The target was a nucleotide-binding protein of the universal stress protein UspA family, from Lactobacillaceae. Its site spanned helices, strands and loops, with a hydrophobic patch flanked by polar and charged side chains.

Target sequence: MTMVKRILVGIDTSPQSQLALTKAIKIAVEQNAALDIVTVINTEKFIGVTQGPMGFGATTPQALNELTAGLKANLAKARQQAMAAGVSDVRVHLHSGNSKLLLATTLPDRYGTDLIVVGATGLNNVARVLIGSNAAYVIRNATCDTLVVRTDADQQPVKLPKHTTRRL

Starting minibinder, 81 residues: SAYLDRFREIVRELNRLSRDLESPDNQRQIAALIREGFRLLRENVPPIFVRFLEYVLDGASAEDYVFNFIEGLKFIIKIYQ

Predicted complex (target, then binder):
Amino acid sequence: MTMVKRILVGIDTSPQSQLALTKAIKIAVEQNAALDIVTVINTEKFIGVTQGPMGFGATTPQALNELTAGLKANLAKARQQAMAAGVSDVRVHLHSGNSKLLLATTLPDRYGTDLIVVGATGLNNVARVLIGSNAAYVIRNATCDTLVVRTDADQQPVKLPKHTTRRL
Amino acid sequence: SAYLDRFREIVRELNRLSRDLESPDNQRQIAALIREGFRLLRENVPPIFVRFLEYVLDGASAEDYVFNFIEGLKFIIKIYQ
């Protein structure tokens, strides 16, 4: 395993992302690596209902403000968690755009990321491998090593078949 | 459309200038390009998108601010091209 100096972890408000965050923090402390904690709003999915020239569906300025403030608060909490655990260089980022491309290539290239950490989708009452579309895209397309953190519904590790993904 | 072509130019220039955000000349040019970009957005796209972009940009580091602004313009180019 190469020495890891810079980690990118993608999070949202899901329990699966908290496990990914915890794992990324542990690695960052162990390796004395910088940690970029990222949330990406998928702009097309979130806003992108076209209603002719006016654009953007039924969302309101208040709903947008509440969403973005909540995501920023979640990132601030994640930063505090990383700092409390001993990560010396922690940065948090809110981006909007194509989340698959940003997480897999654009942001890793921009940050100089050595390891991408993402959560897989959770499995309620079923121990099987389900990988969300962001994680699947990262696995197939990342230019650096990738760690997929998987859980069952109770946030316990799920045993993968022999292919726990690193950079292909 | 003339405003979409201008967005493409703004994106190109912001990408070039953001390679050195500590340069005072680059900072001035970036600020001017962002002001022009917001003016064009307010004139040509639904106001709710401008509010979304403003909310995403608020509190961002200088580097993330420029990056997020570029991504916002690229989204508009994709939607309306």

Each trial was compared with the parent, the best design up to that point. All structures and binding effects described here were computed, and only experiments could confirm them.

The first trial combined F52->S/D64->S. Binder F52, on helix 3, lay against target I41, F46, I47, L64 and S96, while D64, on helix 4, engaged target H93, H95 and R110. When the pair was modeled, the complex was greatly destabilized. No reliable binding arrangement emerged, and the damage could not be assigned to either substitution.

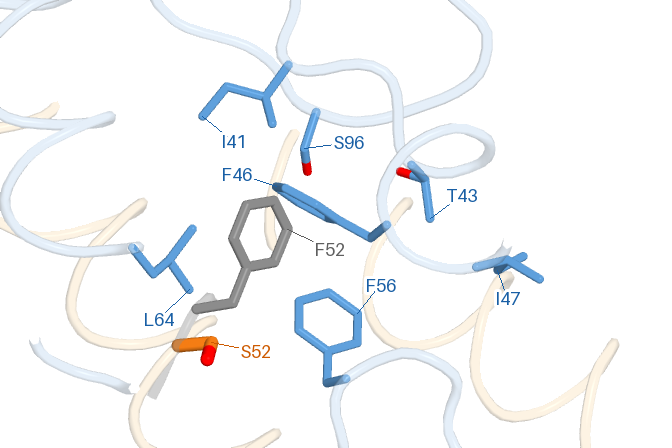
F52->S beside target I41, F46, I47 and L64, with the old side chain gray, the new one orange and target residues blue. In every panel, a dashed line is a polar contact in that particular model; the text follows the consensus of the predictions, so the two can differ.

In F67->S/K78->E, the binder's phenylalanine had covered target H95, L102, T106, L107 and R110, and its lysine had formed a salt bridge with target E44. Predicted binding trailed that of the parent. S67 reached only target R110, and E78 made no lasting contact. Lost packing, the lost ion pair or both may have been responsible.

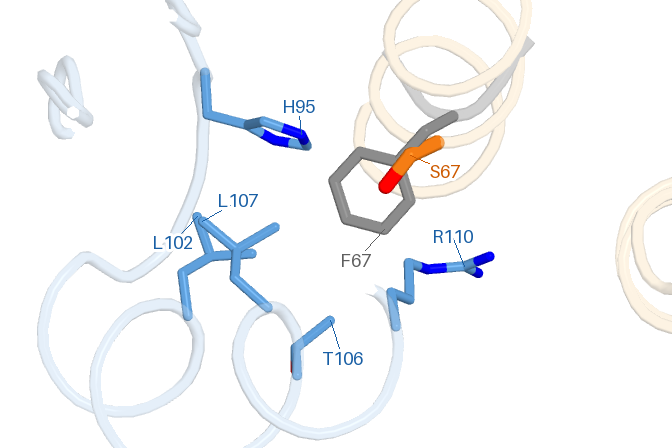
F67->S with target H95, L102, T106, L107 and R110.

F52->G removed the side chain that occupied the hydrophobic patch around target F46 and L64. Computed affinity was roughly maintained. Glycine only grazed those two residues, but binder V56 gained contact with target L94 and H95, which perhaps compensated. The starting design remained the parent.

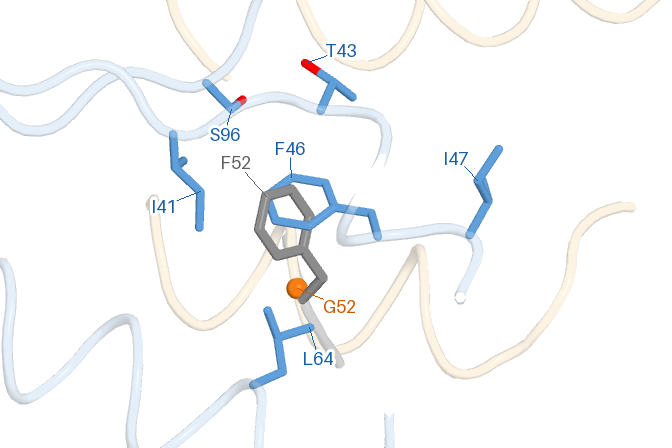
F52->G with target I41, F46, I47 and L64.

R51->H replaced a helix 3 arginine that had only brushed target P61. The modeled complex was stabilized. Both H51 and binder Y55 now rested against that proline, suggesting that a compact ring fitted its surface better than a long, flexible side chain. This variant became the parent.

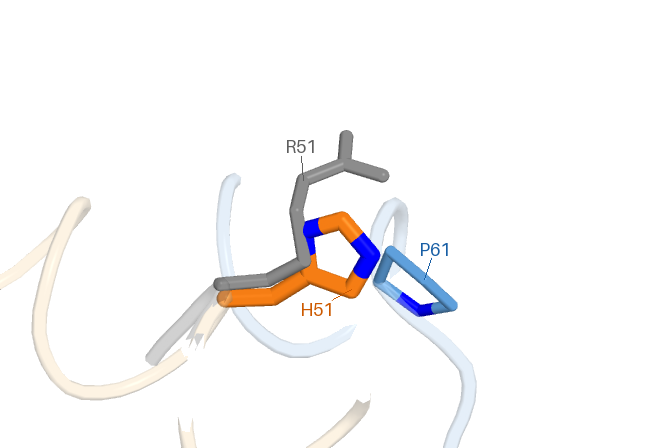
R51->H beside target P61.

I48->W enlarged a helix 3 residue nestled among target F56, T59, T60, P61 and L64. Predicted binding fell far behind that of the parent. Tryptophan retained only target F56 and L64, and binder F52, Y55 and F75 also lost contacts. The indole was probably too bulky for this niche and disturbed the surrounding fit.

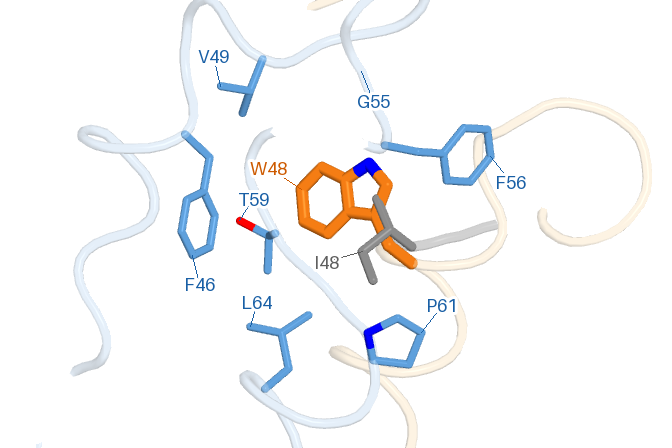
I48->W among target F56, T59, P61 and L64.

Y55->S/F67->L replaced two aromatic residues. Binder Y55, on helix 3, had lain along target P61, L64, N65 and T68, while F67 had stretched across target H95, L102, T106, L107 and R110. Predicted affinity increased. S55 kept contact with target T68 and the backbone hydrogen bond to K72, and L67 still met target H95 and R110. Helix 1 also joined the interface: binder N15 and S18 hydrogen-bonded to target R110, and R19 paired with target D109. Smaller side chains may have let that helix approach, although neither substitution was tested alone. Both were carried forward with H51 in the new parent.

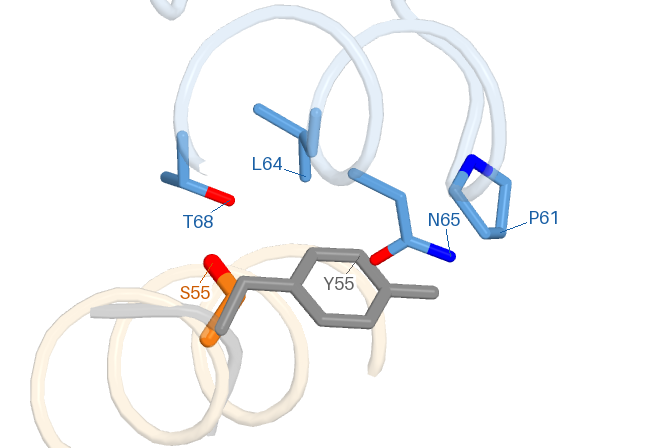
Y55->S with target P61, L64, N65 and T68.

N15->D put a negative charge on a helix 1 residue that hydrogen-bonded to target R110. The modeled complex was essentially as stable as before, and the parent was retained. Aspartate kept the backbone hydrogen bond and formed a salt bridge with the arginine, apparently exchanging one polar interaction for another of similar worth.

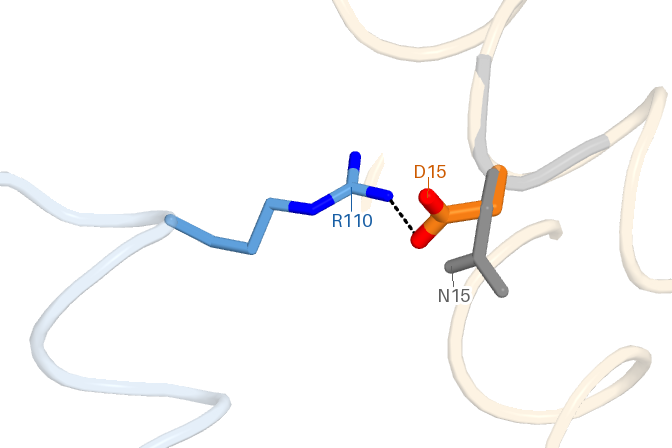
N15->D beside target R110.

F49->L altered a helix 3 residue that touched target I47 and F56. Predicted binding resembled that of the parent, which stayed in place. Leucine met target P53 and F56, while binder F52 traded target F46 and I47 for F56. An aromatic ring seemed unnecessary at binder position 49.

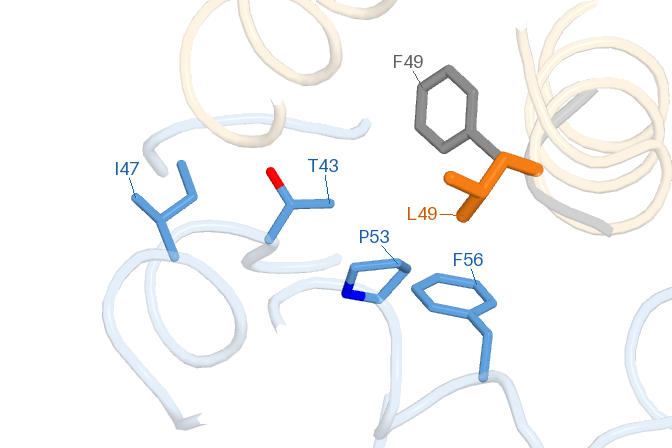
F49->L with target I47, P53 and F56.

R19->W replaced an arginine that paired with target D109 but also sat close to the like charge of target R110. Computed affinity held about steady, and the substitution was not adopted. Tryptophan lay against R110 without the salt bridge, so relief of repulsion may have offset the lost attraction.

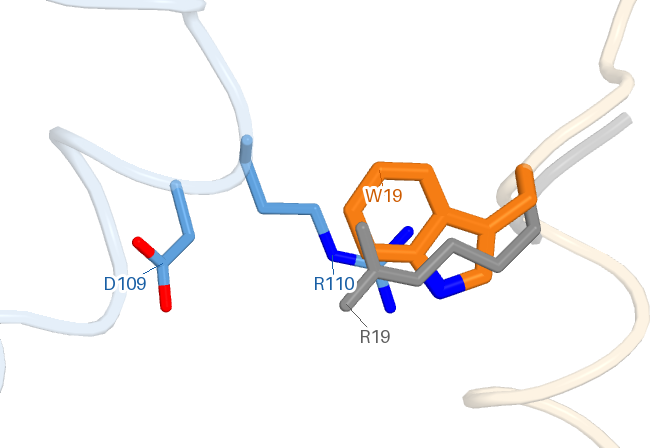
R19->W beside target D109 and R110.

F49->M placed a flexible side chain where phenylalanine had met target I47 and F56. Modeled stability was little affected, leaving the parent unchanged. Methionine kept contact with target F56, as leucine had, which suggested that several hydrophobic side chains could serve here.

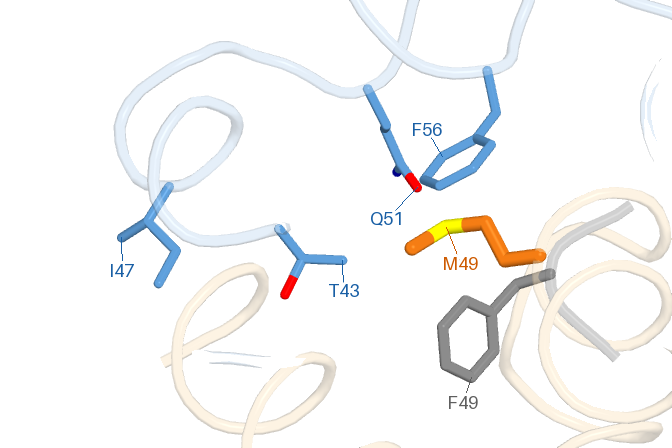
F49->M with target T43, I47 and F56.

L67->Y/E71->K changed two helix 4 residues, the first touching target H95 and R110 and the second target L102. Predicted binding was far weaker than the parent's, and the binder could not be placed with confidence. Crowding by tyrosine or the charge reversal might have contributed, but their effects could not be separated.

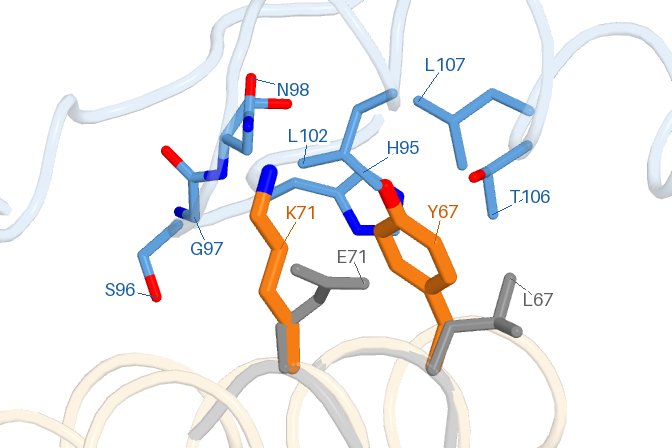
L67->Y/E71->K laid onto the parent's pose, near target H95, N98, L102 and L107.

In D64->E/F75->Y, the binder's aspartate had hydrogen-bonded to target H93, H95 and Y111, and its phenylalanine had contacted target T43, E44, V49 and F56. Computed affinity decreased sharply. E64 kept the bond to target H93 but lost those to H95 and Y111, while Y75 met target T43, E44 and I47. The longer acid may have fitted the polar cluster poorly, although this trial alone could not establish that.

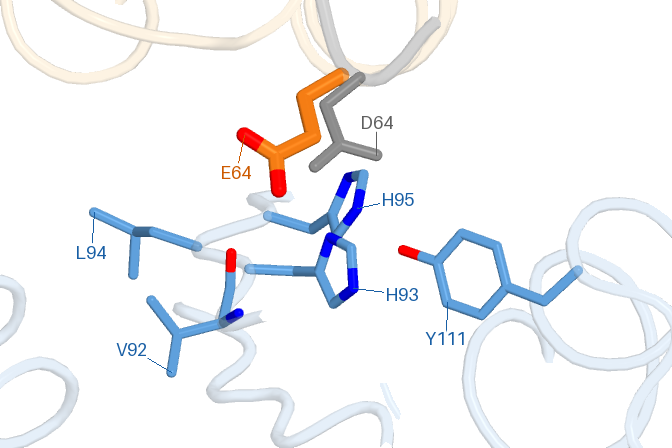
D64->E with target H93, H95 and Y111.

F52->V shortened the residue spanning target I41, T43, F46, I47, L64 and S96. When it was modeled, the complex was destabilized. Valine reached only target L64, and binder P46 and F75 lost contacts too. Size alone was an incomplete explanation, since glycine had been tolerated in an earlier parent; valine perhaps failed to allow the compensating contacts seen there.

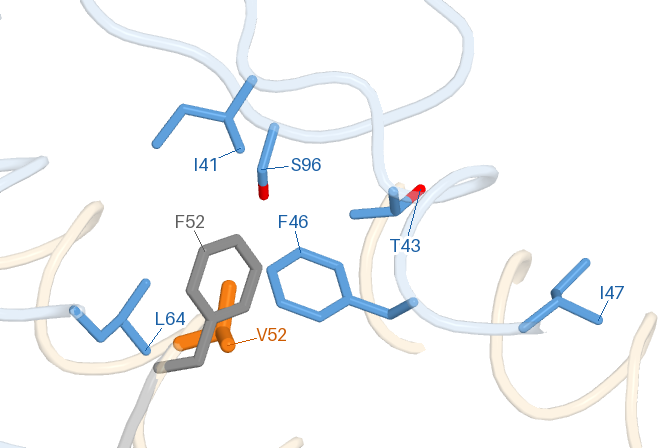
F52->V among target I41, F46, I47 and L64.

F75->Y, by itself, added a hydroxyl to the ring facing target T43, E44, V49 and F56. Predicted binding was close to that of the parent, which was kept. Tyrosine settled against target T43 and I47, apparently an adequate alternative. The large loss with D64->E/F75->Y therefore probably arose from D64->E, alone or in combination.

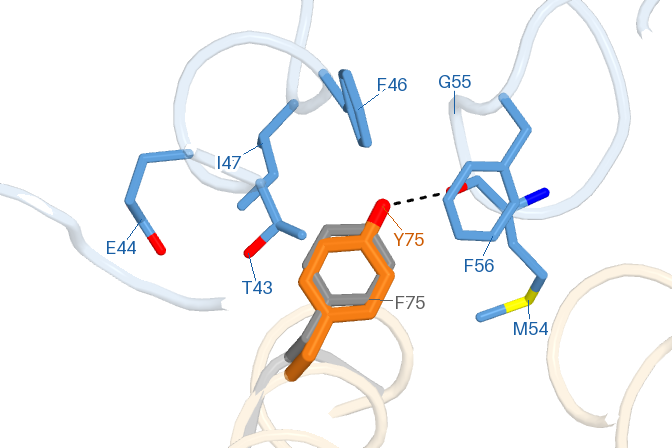
F75->Y with target T43, E44, I47 and F56.

N15->W introduced a large ring where asparagine had hydrogen-bonded to target R110. Expected affinity was approximately maintained, with no change of parent. Tryptophan lay against target T106 and R110, and this packing may have made up for the missing hydrogen bonds.

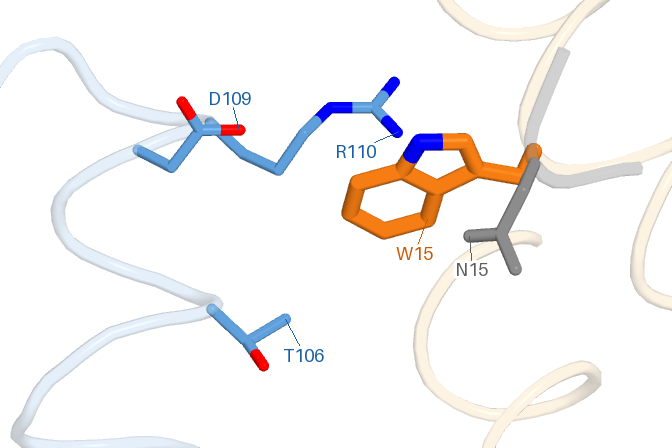
N15->W beside target T106, D109 and R110.

I79->T made a helix 4 residue touching target V49 and F56 smaller and more polar. The stability of the modeled complex hardly changed, and the parent stood. Threonine only skimmed target V49, implying that the isoleucine's contacts had contributed little.

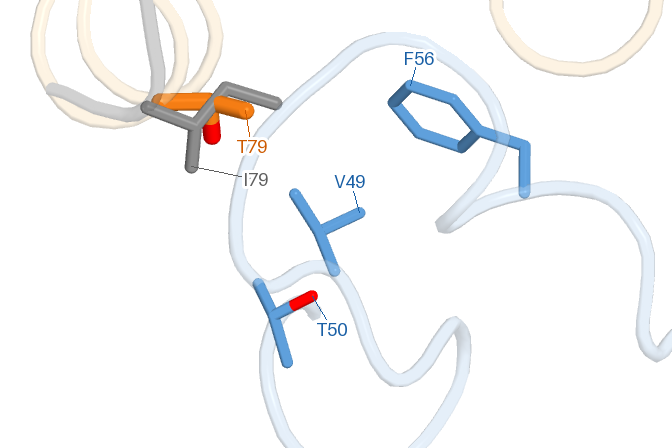
I79->T with target V49, T50 and F56.

E63->K reversed the charge of a helix 4 residue in marginal contact with target R110 and Y111. Predicted binding dropped far below that of the parent, with no dependable placement of the binder. Repulsion from target R110 was a plausible cause, because charges interact even without close packing.

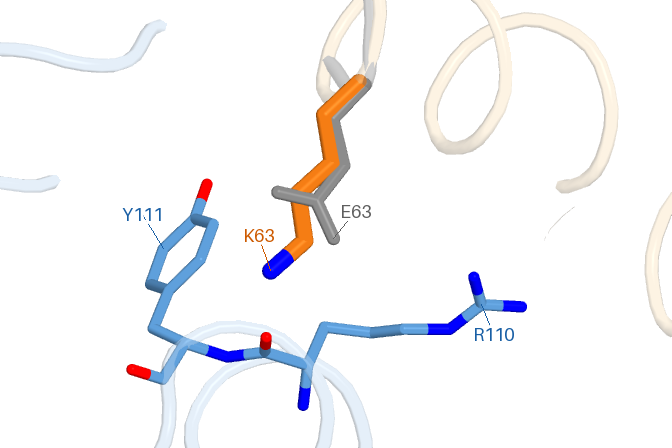
E63->K laid onto the parent's pose, beside target R110 and Y111.

D58->P altered a binder loop residue whose backbone hydrogen-bonded to target K72. Computed affinity decreased greatly. Proline made no persistent contact, the binder shifted on the target, and its P46 and I48 both lost target F56. Proline restricts backbone geometry and may have distorted the loop leading into helix 4.

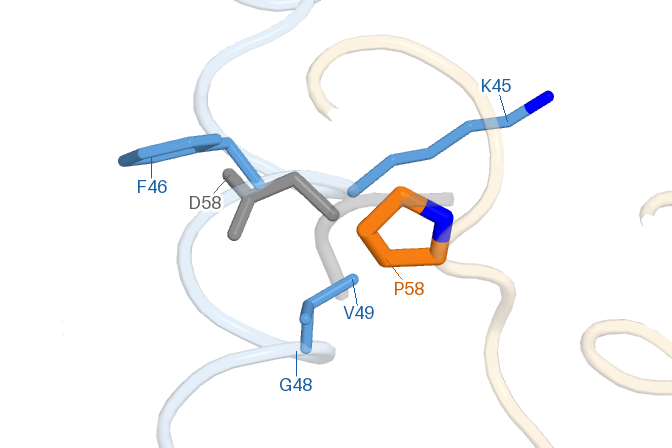
D58->P with the parent binder laid onto the new pose, near target K45, F46, G48 and V49.

The best design overall carried R51->H/Y55->S/F67->L. It was predicted to bind far better than the starting design, through a confidently modeled interface.

Final sequence: SAYLDRFREIVRELNRLSRDLESPDNQRQIAALIREGFRLLRENVPPIFVHFLESVLDGASAEDYVLNFIEGLKFIIKIYQ

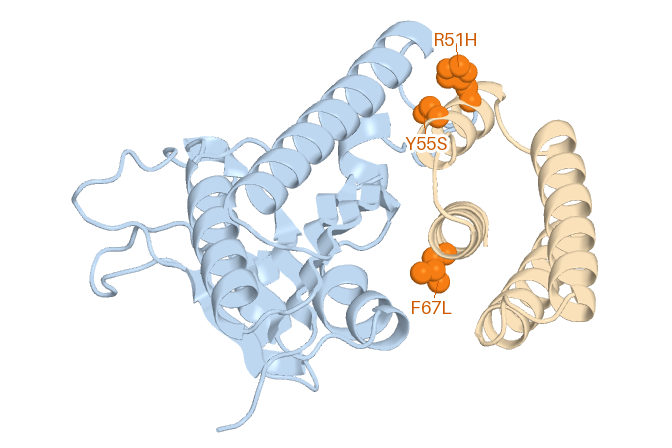
The final complex, with the target pale blue, the binder pale orange and side chains that differ from the start as orange spheres.

The predictions favored a binder that covered the target's hydrophobic patch with I48, F49, F52 and F75. Position 48 suited isoleucine far better than tryptophan, and position 52 suited phenylalanine better than valine, although glycine was tolerated in the starting design. Position 49 accepted leucine or methionine, and position 75 either aromatic residue examined. Histidine was favored at 51, against target P61, as was the pairing of serine at 55 with leucine at 67, which accompanied new helix 1 contacts with target D109 and R110. Binder positions 15, 19 and 79 tolerated the substitutions tried.

On the polar side of the site, the predictions favored a short aspartate at binder position 64 to meet target H93, H95 and Y111, glutamate over lysine at 63, and a loop without proline at 58, whose backbone could reach target K72. They also argued against F67->S/K78->E and L67->Y/E71->K, each of which coupled a change at position 67 with a charge reversal on helix 4.